Side-chain changes in a minibinder against a Xanthomonadales phosphoglycerate mutase

The binder, a helical protein of 84 residues, covers a surface of Xanthomonadales phosphoglycerate mutase formed largely by loops and short stretches of helix. Arginines and histidines gather on one side, acidic residues are scattered across it, and a tyrosine-bearing loop lies on the other side. All structures and effects described here are computed, not measured, and come from comparing predicted interfaces.

Target sequence: MKQRHWVLLRHAHAEATSQNGADADRPLSLRGLSEAKAVATWLRTELKGRTPRLLSSPAARALATAQAVAETLGIAVRPEPKIFDATPGELLAILNDQGTDGVTVLVGHNPGIEQAVALLAEGRSDEYRGMPTASVAWFTVPDGLVEPGAAPLHSYWSP

Starting binder sequence: MPTEAERALERMSAELERSEFVPRSPEELAAEFRRRLPFLSEEEVDRYARAIFRSDDPSPKEHARYLKSVLENLLERARRRRRR

Structure prediction before any mutation:
């Protein structure tokens, strides 16, 4: 039976503001640049030579995080506007649409990312447990319908 | 037939979306929760105010996103209770 790997990555630490004042344009901080490099290195090791689909919110902080991963793996980033401000259900729908096997890395934002993780692991998304910047939650998901709380958490990593 | 709780939540959500309310601190937010949403317990007020400001993102818009998420969850809960 084929498996899917859903890898949820919260963007790395960003500056509080952008030069033009737009939230979508807030860049990674110096801490965020270091975090993005660290998570990219970790993902390369954990992928074990597999080539993932790499989706990212179009926000600058998410794209820059995704770009560090893309550079490390030698792949392209696919911007997905639906990830920005997505609910946990919307994030799971995006992941579910990516196919019946293989690895999808989705770079997104809290609170949606942390809630999607809670929904997959525990079956509920009404708690706000937190998920640090550049953290990864990696799930192994069978093909077909995904029941809340039924996806085994393969690993969780923070820089 | 929205309840008083639903109307309060909808009004607060609308103000947040229009940027007419921007939380600045957990203390300010807790006070606004008590004033606007008197049906919340003190435990709920404290839990949500702490959760909204726990993020390591330094932007006030991140706090607003968390607040929007909390209000949406509370509204869904209130609607579910009315339909029973």
């Amino acid at each position: 039976m084929k498996q899917r790997h859903w890898v949820l990555l919260r963007h790395a630490h960003a500056e509080a503001t952008s030069q033009n004042g737009a939230d979508a344009d807030r860049p990674l901080s110096l801490r965020g640049l270091s975090e993005a490099k660290a998570v990219a290195t970790w993902l390369r090791t954990e992928l074990k030579g597999r080539t993932p689909r790499l989706l990212s919110s179009p926000a600058a902080r998410a794209l820059a995080t995704a770009q560090a991963v893309a550079e490390t793996l030698g792949i392209a980033v696919r911007p997905e506007p639906k990830i920005f401000d997505a609910t946990p259900g919307e994030l799971l729908a995006i992941l579910n649409d990516q196919g019946t096997d293989g690895v999808t890395v989705l770079v997104g934002h809290n609170p949606g990312i942390e809630q999607a993780v809670a929904l997959l692991a525990e079956g509920r998304s009404d708690e706000y447990r937190g998920m640090p910047t550049a953290s990864v939650a990696w799930f192994t998901v069978p093909d077909g319908l995904v029941e809340p709380g039924a996806a085994p958490l393969h690993s969780y990593w923070s820089p | 037939m929205p309840t008083e709780a639903e109307r309060a939540l909808e009004r607060m959500s609308a103000e947040l979306e229009r940027s007419e309310f921007v939380p600045r601190s957990p203390e300010e937010l807790a006070a606004e929760f008590r004033r606007r949403l008197p049906f919340l317990s003190e435990e709920e007020v404290d839990r949500y105010a702490r959760a909204i400001f726990r993020s390591d993102d330094p932007s006030p818009k991140e706090h607003a996103r968390y607040l929007k998420s909390v209000l949406e969850n509370l509204l869904e809960r209130a609607r579910r209770r009315r339909r029973r």

The binder presents its third and fourth helices and the loop between them. Every change is made in the binder and compared with the running best, initially the starting design.

(1) The first trial combines R11A, Y48F, K61H and R65Q. Arg11 has no steady target contact, Tyr48 rests on target Tyr128, and Lys61 on target Asp23. Arg65 forms salt bridges with target Asp23 and Asp85 but lies near target Arg26 and Arg61. The variant's predicted binding outperforms the running best, and all four changes are kept. His61 adds a hydrogen bond to target Asp85, Gln65 lies against target Asp85 and Pro111, and Phe48 only grazes target Asp126. Relief of charge repulsion at position 65 may help, although no change is isolated.

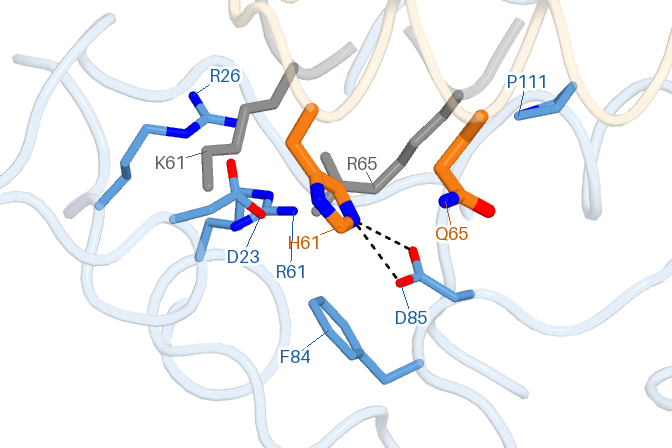
R65Q and K61H near target Asp23, Arg26, Arg61 and Asp85, with old side chains gray, new ones orange and target residues blue. The close-ups each come from a single predicted structure, whose polar contacts are dashed; the discussion ignores those that don't recur across predictions.

(2) Next come R47Q, P58R and N73T. Arg47 brushes target Asp126 and Glu127, Pro58 brushes target Ala16, and Asn73 hydrogen-bonds to target Gln115, Tyr128 and the Ser125 backbone. There is reason to expect much weaker binding, and the changes are dropped. No reliable pose emerges. Threonine may be too short for the asparagine's bonds, and Arg58 may bring positive charge too near the target's arginines.

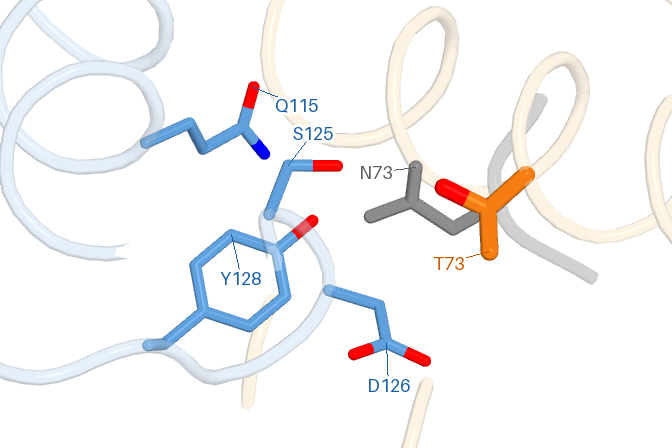
N73T beside target Gln115, Ser125, Asp126 and Tyr128.

(3) E62D shortens a fourth-helix side chain that only grazes target Asn110. The variant is predicted to engage the target less strongly than the running best and is set aside. Asp62 forms a salt bridge with target Arg26 but approaches the like-charged target Asp23, while binder Asp57 and Ser59 lose their bonds to Arg26. In this background, the new bridge seems not to repay those costs.

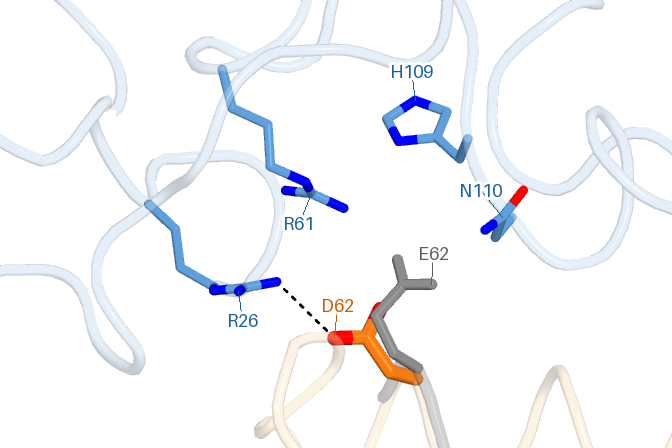
E62D among target Arg26, Arg61, His109 and Asn110.

(4) This trial makes H61K, Q65R, Y66W and N73T. His61 and Gln65 both touch target Asp85, and Asn73 bonds to target Gln115 and Tyr128. Tyr66 hydrogen-bonds to target Asn110 and Glu114 and lies against Pro111 and Tyr128. Modelling indicates a greatly weakened interface, so none is retained. The binder cannot be placed with confidence. Tryptophan is bulkier than tyrosine and lacks its hydroxyl, which could compound the return of positive charge at position 65.

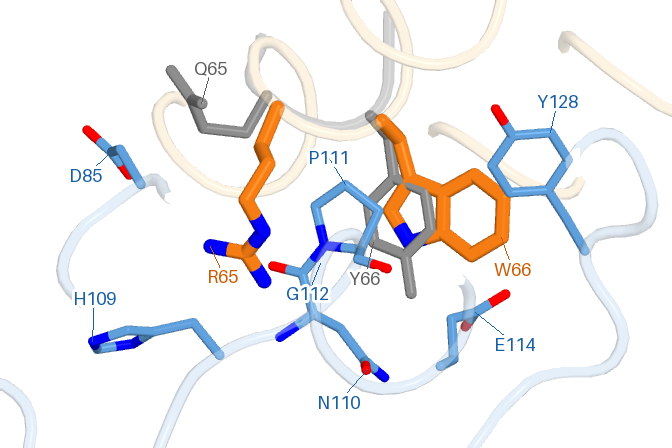
Y66W and Q65R, laid onto the earlier pose, near target Asp85, Asn110, Pro111 and Glu114.

(5) D56W, H61L and N73Q are tried together. The loop residue Asp56 forms salt bridges with target Arg10 and Arg31, His61 bonds to target Asp85, and Asn73 to target Gln115 and Tyr128. The combination is predicted to weaken binding sharply and is discarded. Its pose is uncertain. Tryptophan cannot offset the arginines' charge, and leucine cannot hydrogen-bond through its side chain, so either could contribute.

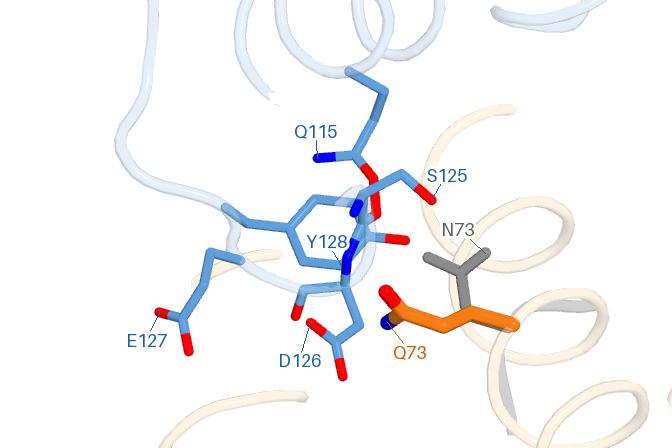
N73Q, laid onto the earlier pose, beside target Gln115, Ser125 and Tyr128.

(6) The changes here are D57H, E62V and V70L. Asp57 pairs with target Arg26 and Arg61, Glu62 grazes target Asn110, and Val70 rests on target Tyr128. Predicted binding falls far below that of the running best, which stands. No dependable placement is found. Removing two carboxylates beside a basic surface is a plausible cause.

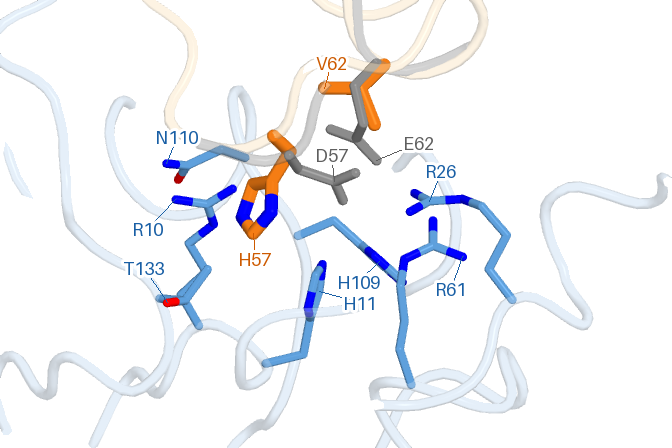
D57H and E62V, laid onto the earlier pose, near target Arg10, Arg26, Arg61 and Asn110.

(7) L29A trims a second-helix residue that has no steady contact with the target. Binding is expected to be stronger, and this variant becomes the running best. Ala29 also stays clear of the target. Binder Ser69 gains a hydrogen bond to target Gln115, while binder Asn73 loses its bonds to target Gln115 and Ser125. These contacts do not explain the gain, which may reflect altered packing within the binder.

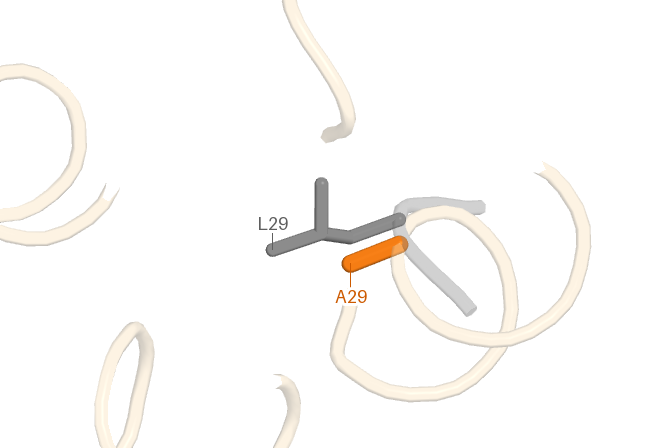
L29A, with no target residue close enough to be drawn.

(8) This trial combines R54L, Y66H and S69Y. Arg54 bonds to the backbone of target Tyr128, Tyr66 to target Asn110 and Glu114, and Ser69 to target Gln115 and Tyr128. The variant is modelled as engaging the target far less strongly and is not kept. Its position is unresolved. Histidine probably lacks tyrosine's reach, and a large ring at position 69 may crowd target Pro111 and Tyr128.

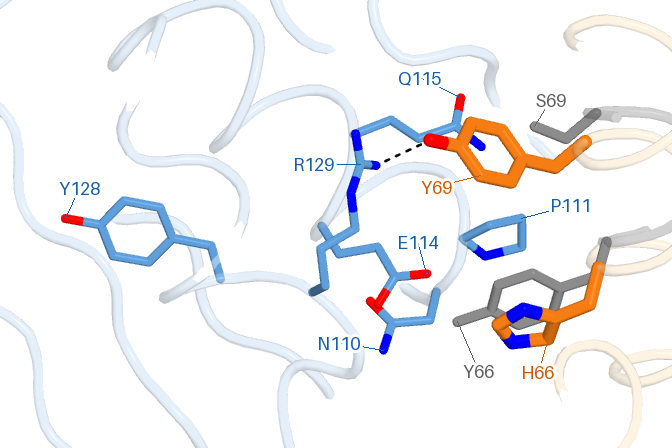
Y66H and S69Y near target Asn110, Pro111, Glu114, Gln115 and Tyr128.

(9) R47K, F48L, D57M and Y66L follow. In the running best, Arg47 bonds to the backbone of target Asp126, Phe48 and Tyr66 both touch target Tyr128, and Asp57 pairs with target Arg26 and Arg61. The model predicts a much weaker interface, and the set is dropped. No trustworthy pose results. The loss of two aromatic rings and a carboxylate may undermine both sides of the site.

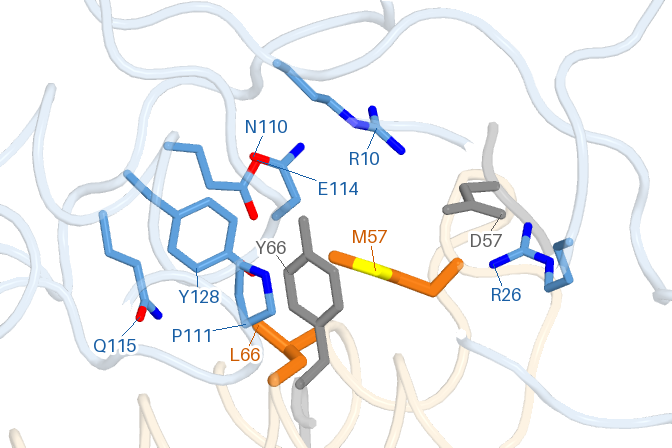
Y66L and D57M near target Arg10, Arg26, Asn110, Glu114 and Tyr128.

(10) Next are F48Y, R54S, D56L and D57K. Phe48 and Arg54 contact target Tyr128, while Asp56 and Asp57 together pair with target Arg10, Arg31, Arg26 and Arg61. The changes are predicted to weaken binding severely and are abandoned. The complex is poorly defined. An acidic loop tip becomes positively charged, which the target's arginines would be expected to repel.

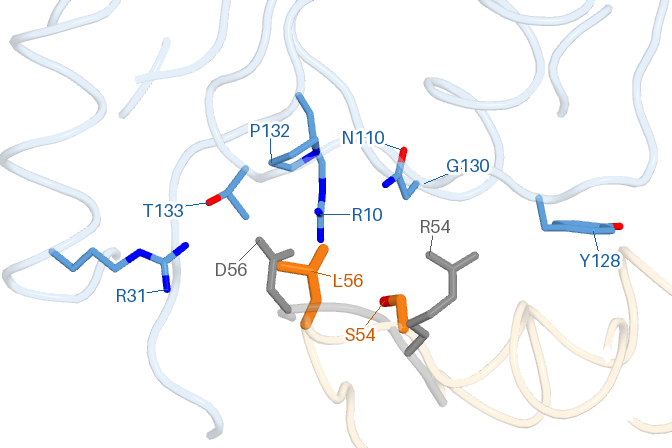
D56L and R54S, laid onto the earlier pose, near target Arg10, Arg31, Tyr128 and Thr133.

(11) D56E, D57M and Y66F alter the two arginine-bound aspartates and the tyrosine bonded to target Asn110 and Glu114. The variant's computed binding greatly underperforms the running best, which is retained. There is no credible pose. Glutamate keeps the charge at position 56 and phenylalanine the ring at 66, but the extra length, the missing hydroxyl or the loss of Asp57 could each be responsible.

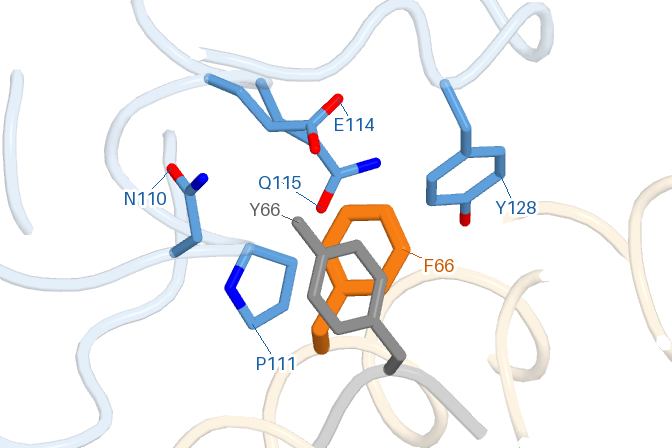
Y66F, laid onto the earlier pose, beside target Asn110, Pro111, Glu114 and Tyr128.

(12) This trial makes R47E, D56E, D57A and Y66E. Arg47 lies against target Asp126 and Glu127, the aspartates pair with target arginines, and Tyr66 bonds to target Asn110 and Glu114. Much weaker binding is expected, and nothing is carried forward. The binder's placement is unreliable. Glutamates at 47 and 66 would face acidic target residues, so repulsion may add to the loss of Asp57.

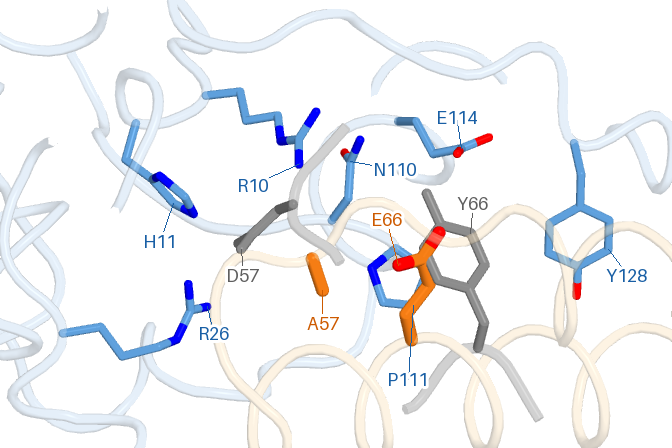
Y66E and D57A, laid onto the earlier pose, near target Arg10, Arg26, Asn110 and Glu114.

(13) F48N, D56W and D57N replace a ring resting on target Tyr128 and both aspartates facing the target's arginines. The variant is predicted to engage the target far more weakly and is set aside. No convincing pose is obtained. Asparagine preserves aspartate's shape without its charge, but the accompanying changes prevent a clean test of charge alone.

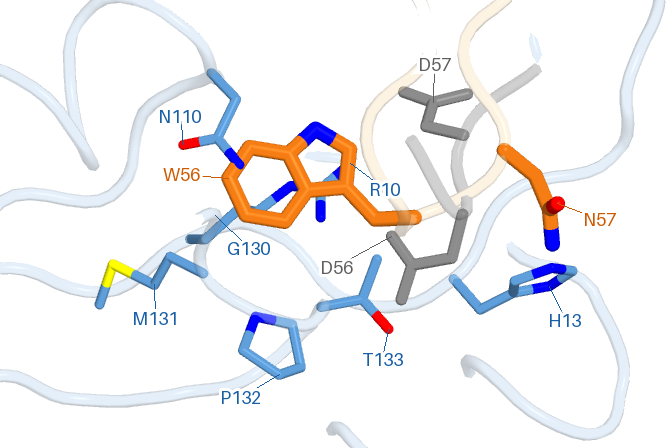
D56W and D57N, laid onto the earlier pose, near target Arg10, His13 and Thr133.

(14) R77M removes a charge from the fourth helix, at a position without steady target contact. The modelled interface weakens greatly, so Arg77 stays. Met77 makes no steady contact either, yet binder Arg47 loses its bond to target Asp126, binder Asp56 its bridge to target Arg31, and binder Tyr66 its packing against target Tyr128. Arg77 may attract the target's acidic loop from a distance, though local contacts do not account for the effect.

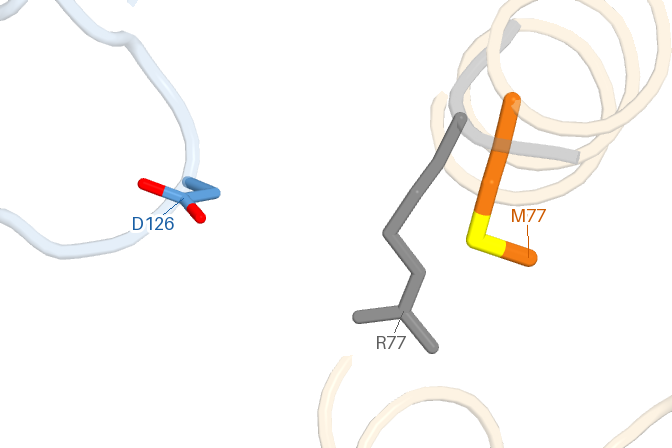
R77M near target Asp126.

(15) P58S, E62D and V70I are combined. Pro58 has no steady contact, Glu62 now forms a salt bridge with target Arg10, and Val70 rests on target Tyr128. The changes are predicted to strengthen binding, and all are kept. Ser58 makes no steady contact, Ile70 keeps the valine's contacts, and Asp62 again pairs with target Arg26 near Asp23. Binder Asp57 moves from target Arg26 to Arg10 and bonds to the Ala14 backbone, while binder Asp56 exchanges target Arg10 and Thr133 for His13. Since E62D alone was unfavorable in trial 3, context appears to matter; removing the proline may let the loop resettle.

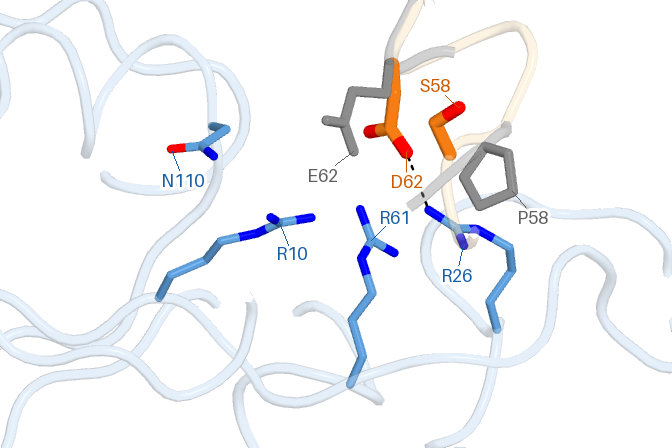
E62D and P58S near target Arg10, Arg26, Arg61 and Asn110.

(16) This trial introduces F53Y, D57F, S58T and Q65R. Phe53 and Ser58 lack steady contacts, Asp57 pairs with target Arg10, and Gln65 lies against target Asp85 and Pro111. Predicted binding is far poorer than that of the running best, which remains. The pose is indeterminate. Phenylalanine cannot form the salt bridge, and Arg65 may again be repelled by target arginines.

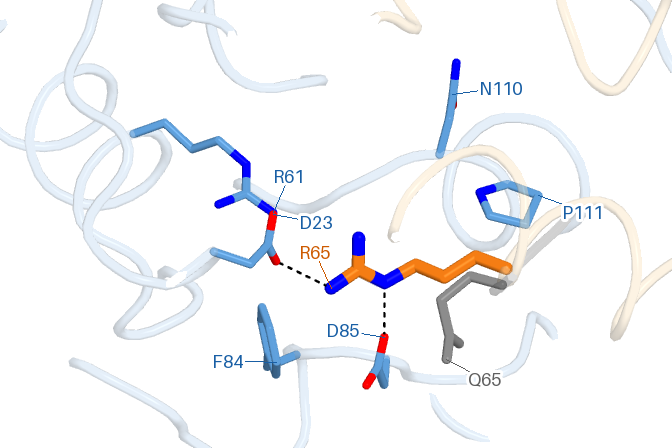
Q65R near target Asp23, Arg61, Asp85 and Pro111.

(17) D57M is made alone. Asp57 pairs with target Arg10, lies against target His13 and Ala14, and hydrogen-bonds to target Ala14 and Arg26. Binding is expected to be much weaker, and the change is dropped. The binder no longer takes a well-defined position. This isolated change suggests that the site needs a compact carboxylate, consistent with every other replacement of Asp57.

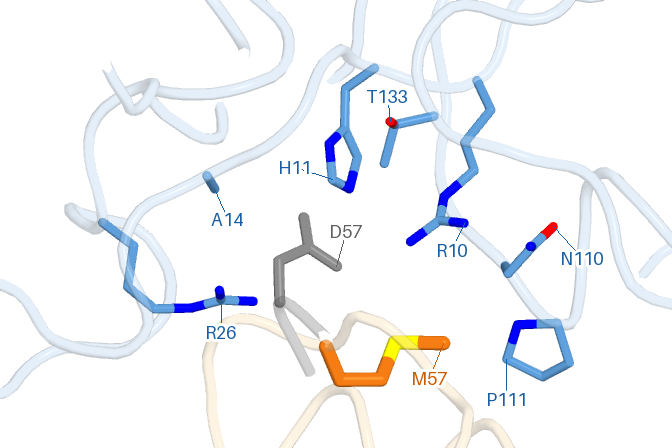
D57M, laid onto the earlier pose, near target Arg10, Ala14 and Arg26.

The overall best is the design from trial 15, carrying R11A, L29A, Y48F, P58S, K61H, E62D, R65Q and V70I. Its interface is confidently modelled, and its predicted binding is far stronger than that of the starting design.

Final binder sequence: MPTEAERALEAMSAELERSEFVPRSPEEAAAEFRRRLPFLSEEEVDRFARAIFRSDDSSPHDHAQYLKSILENLLERARRRRRR

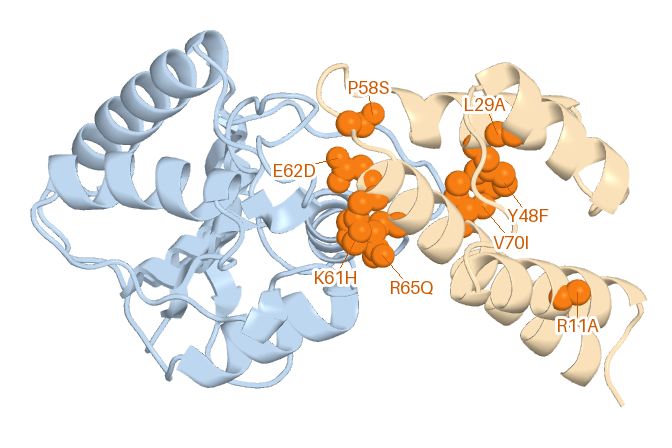
The final complex, target pale blue and binder pale orange, with side chains that differ from the start as orange spheres.

The predictions favor an acidic binder loop against the target's arginines. Asp57, paired with target Arg10, has the clearest support, and Asp56 meets target Arg31 and His13. Asp62 pairs with target Arg26 but is favored only in the design that also has Ser58 and Ile70. Near target Asp85, the preferred design uses His61 and neutral Gln65.

Across the site, binder Phe48, Ala51, Tyr66 and Ile70 pack around target Tyr128, while Arg54, Ser69 and Asn73 hydrogen-bond to it. Tyr66 also supplies a hydroxyl for target Asn110 and Glu114. Away from direct contact, the predictions favor alanine over leucine at 29 and arginine over methionine at 77. They argue against neutral or positive residues at 57 and, less directly, against replacing Asp56, Tyr66 or Asn73, enlarging Ser69 or restoring Arg65, since those changes were tested only in combination.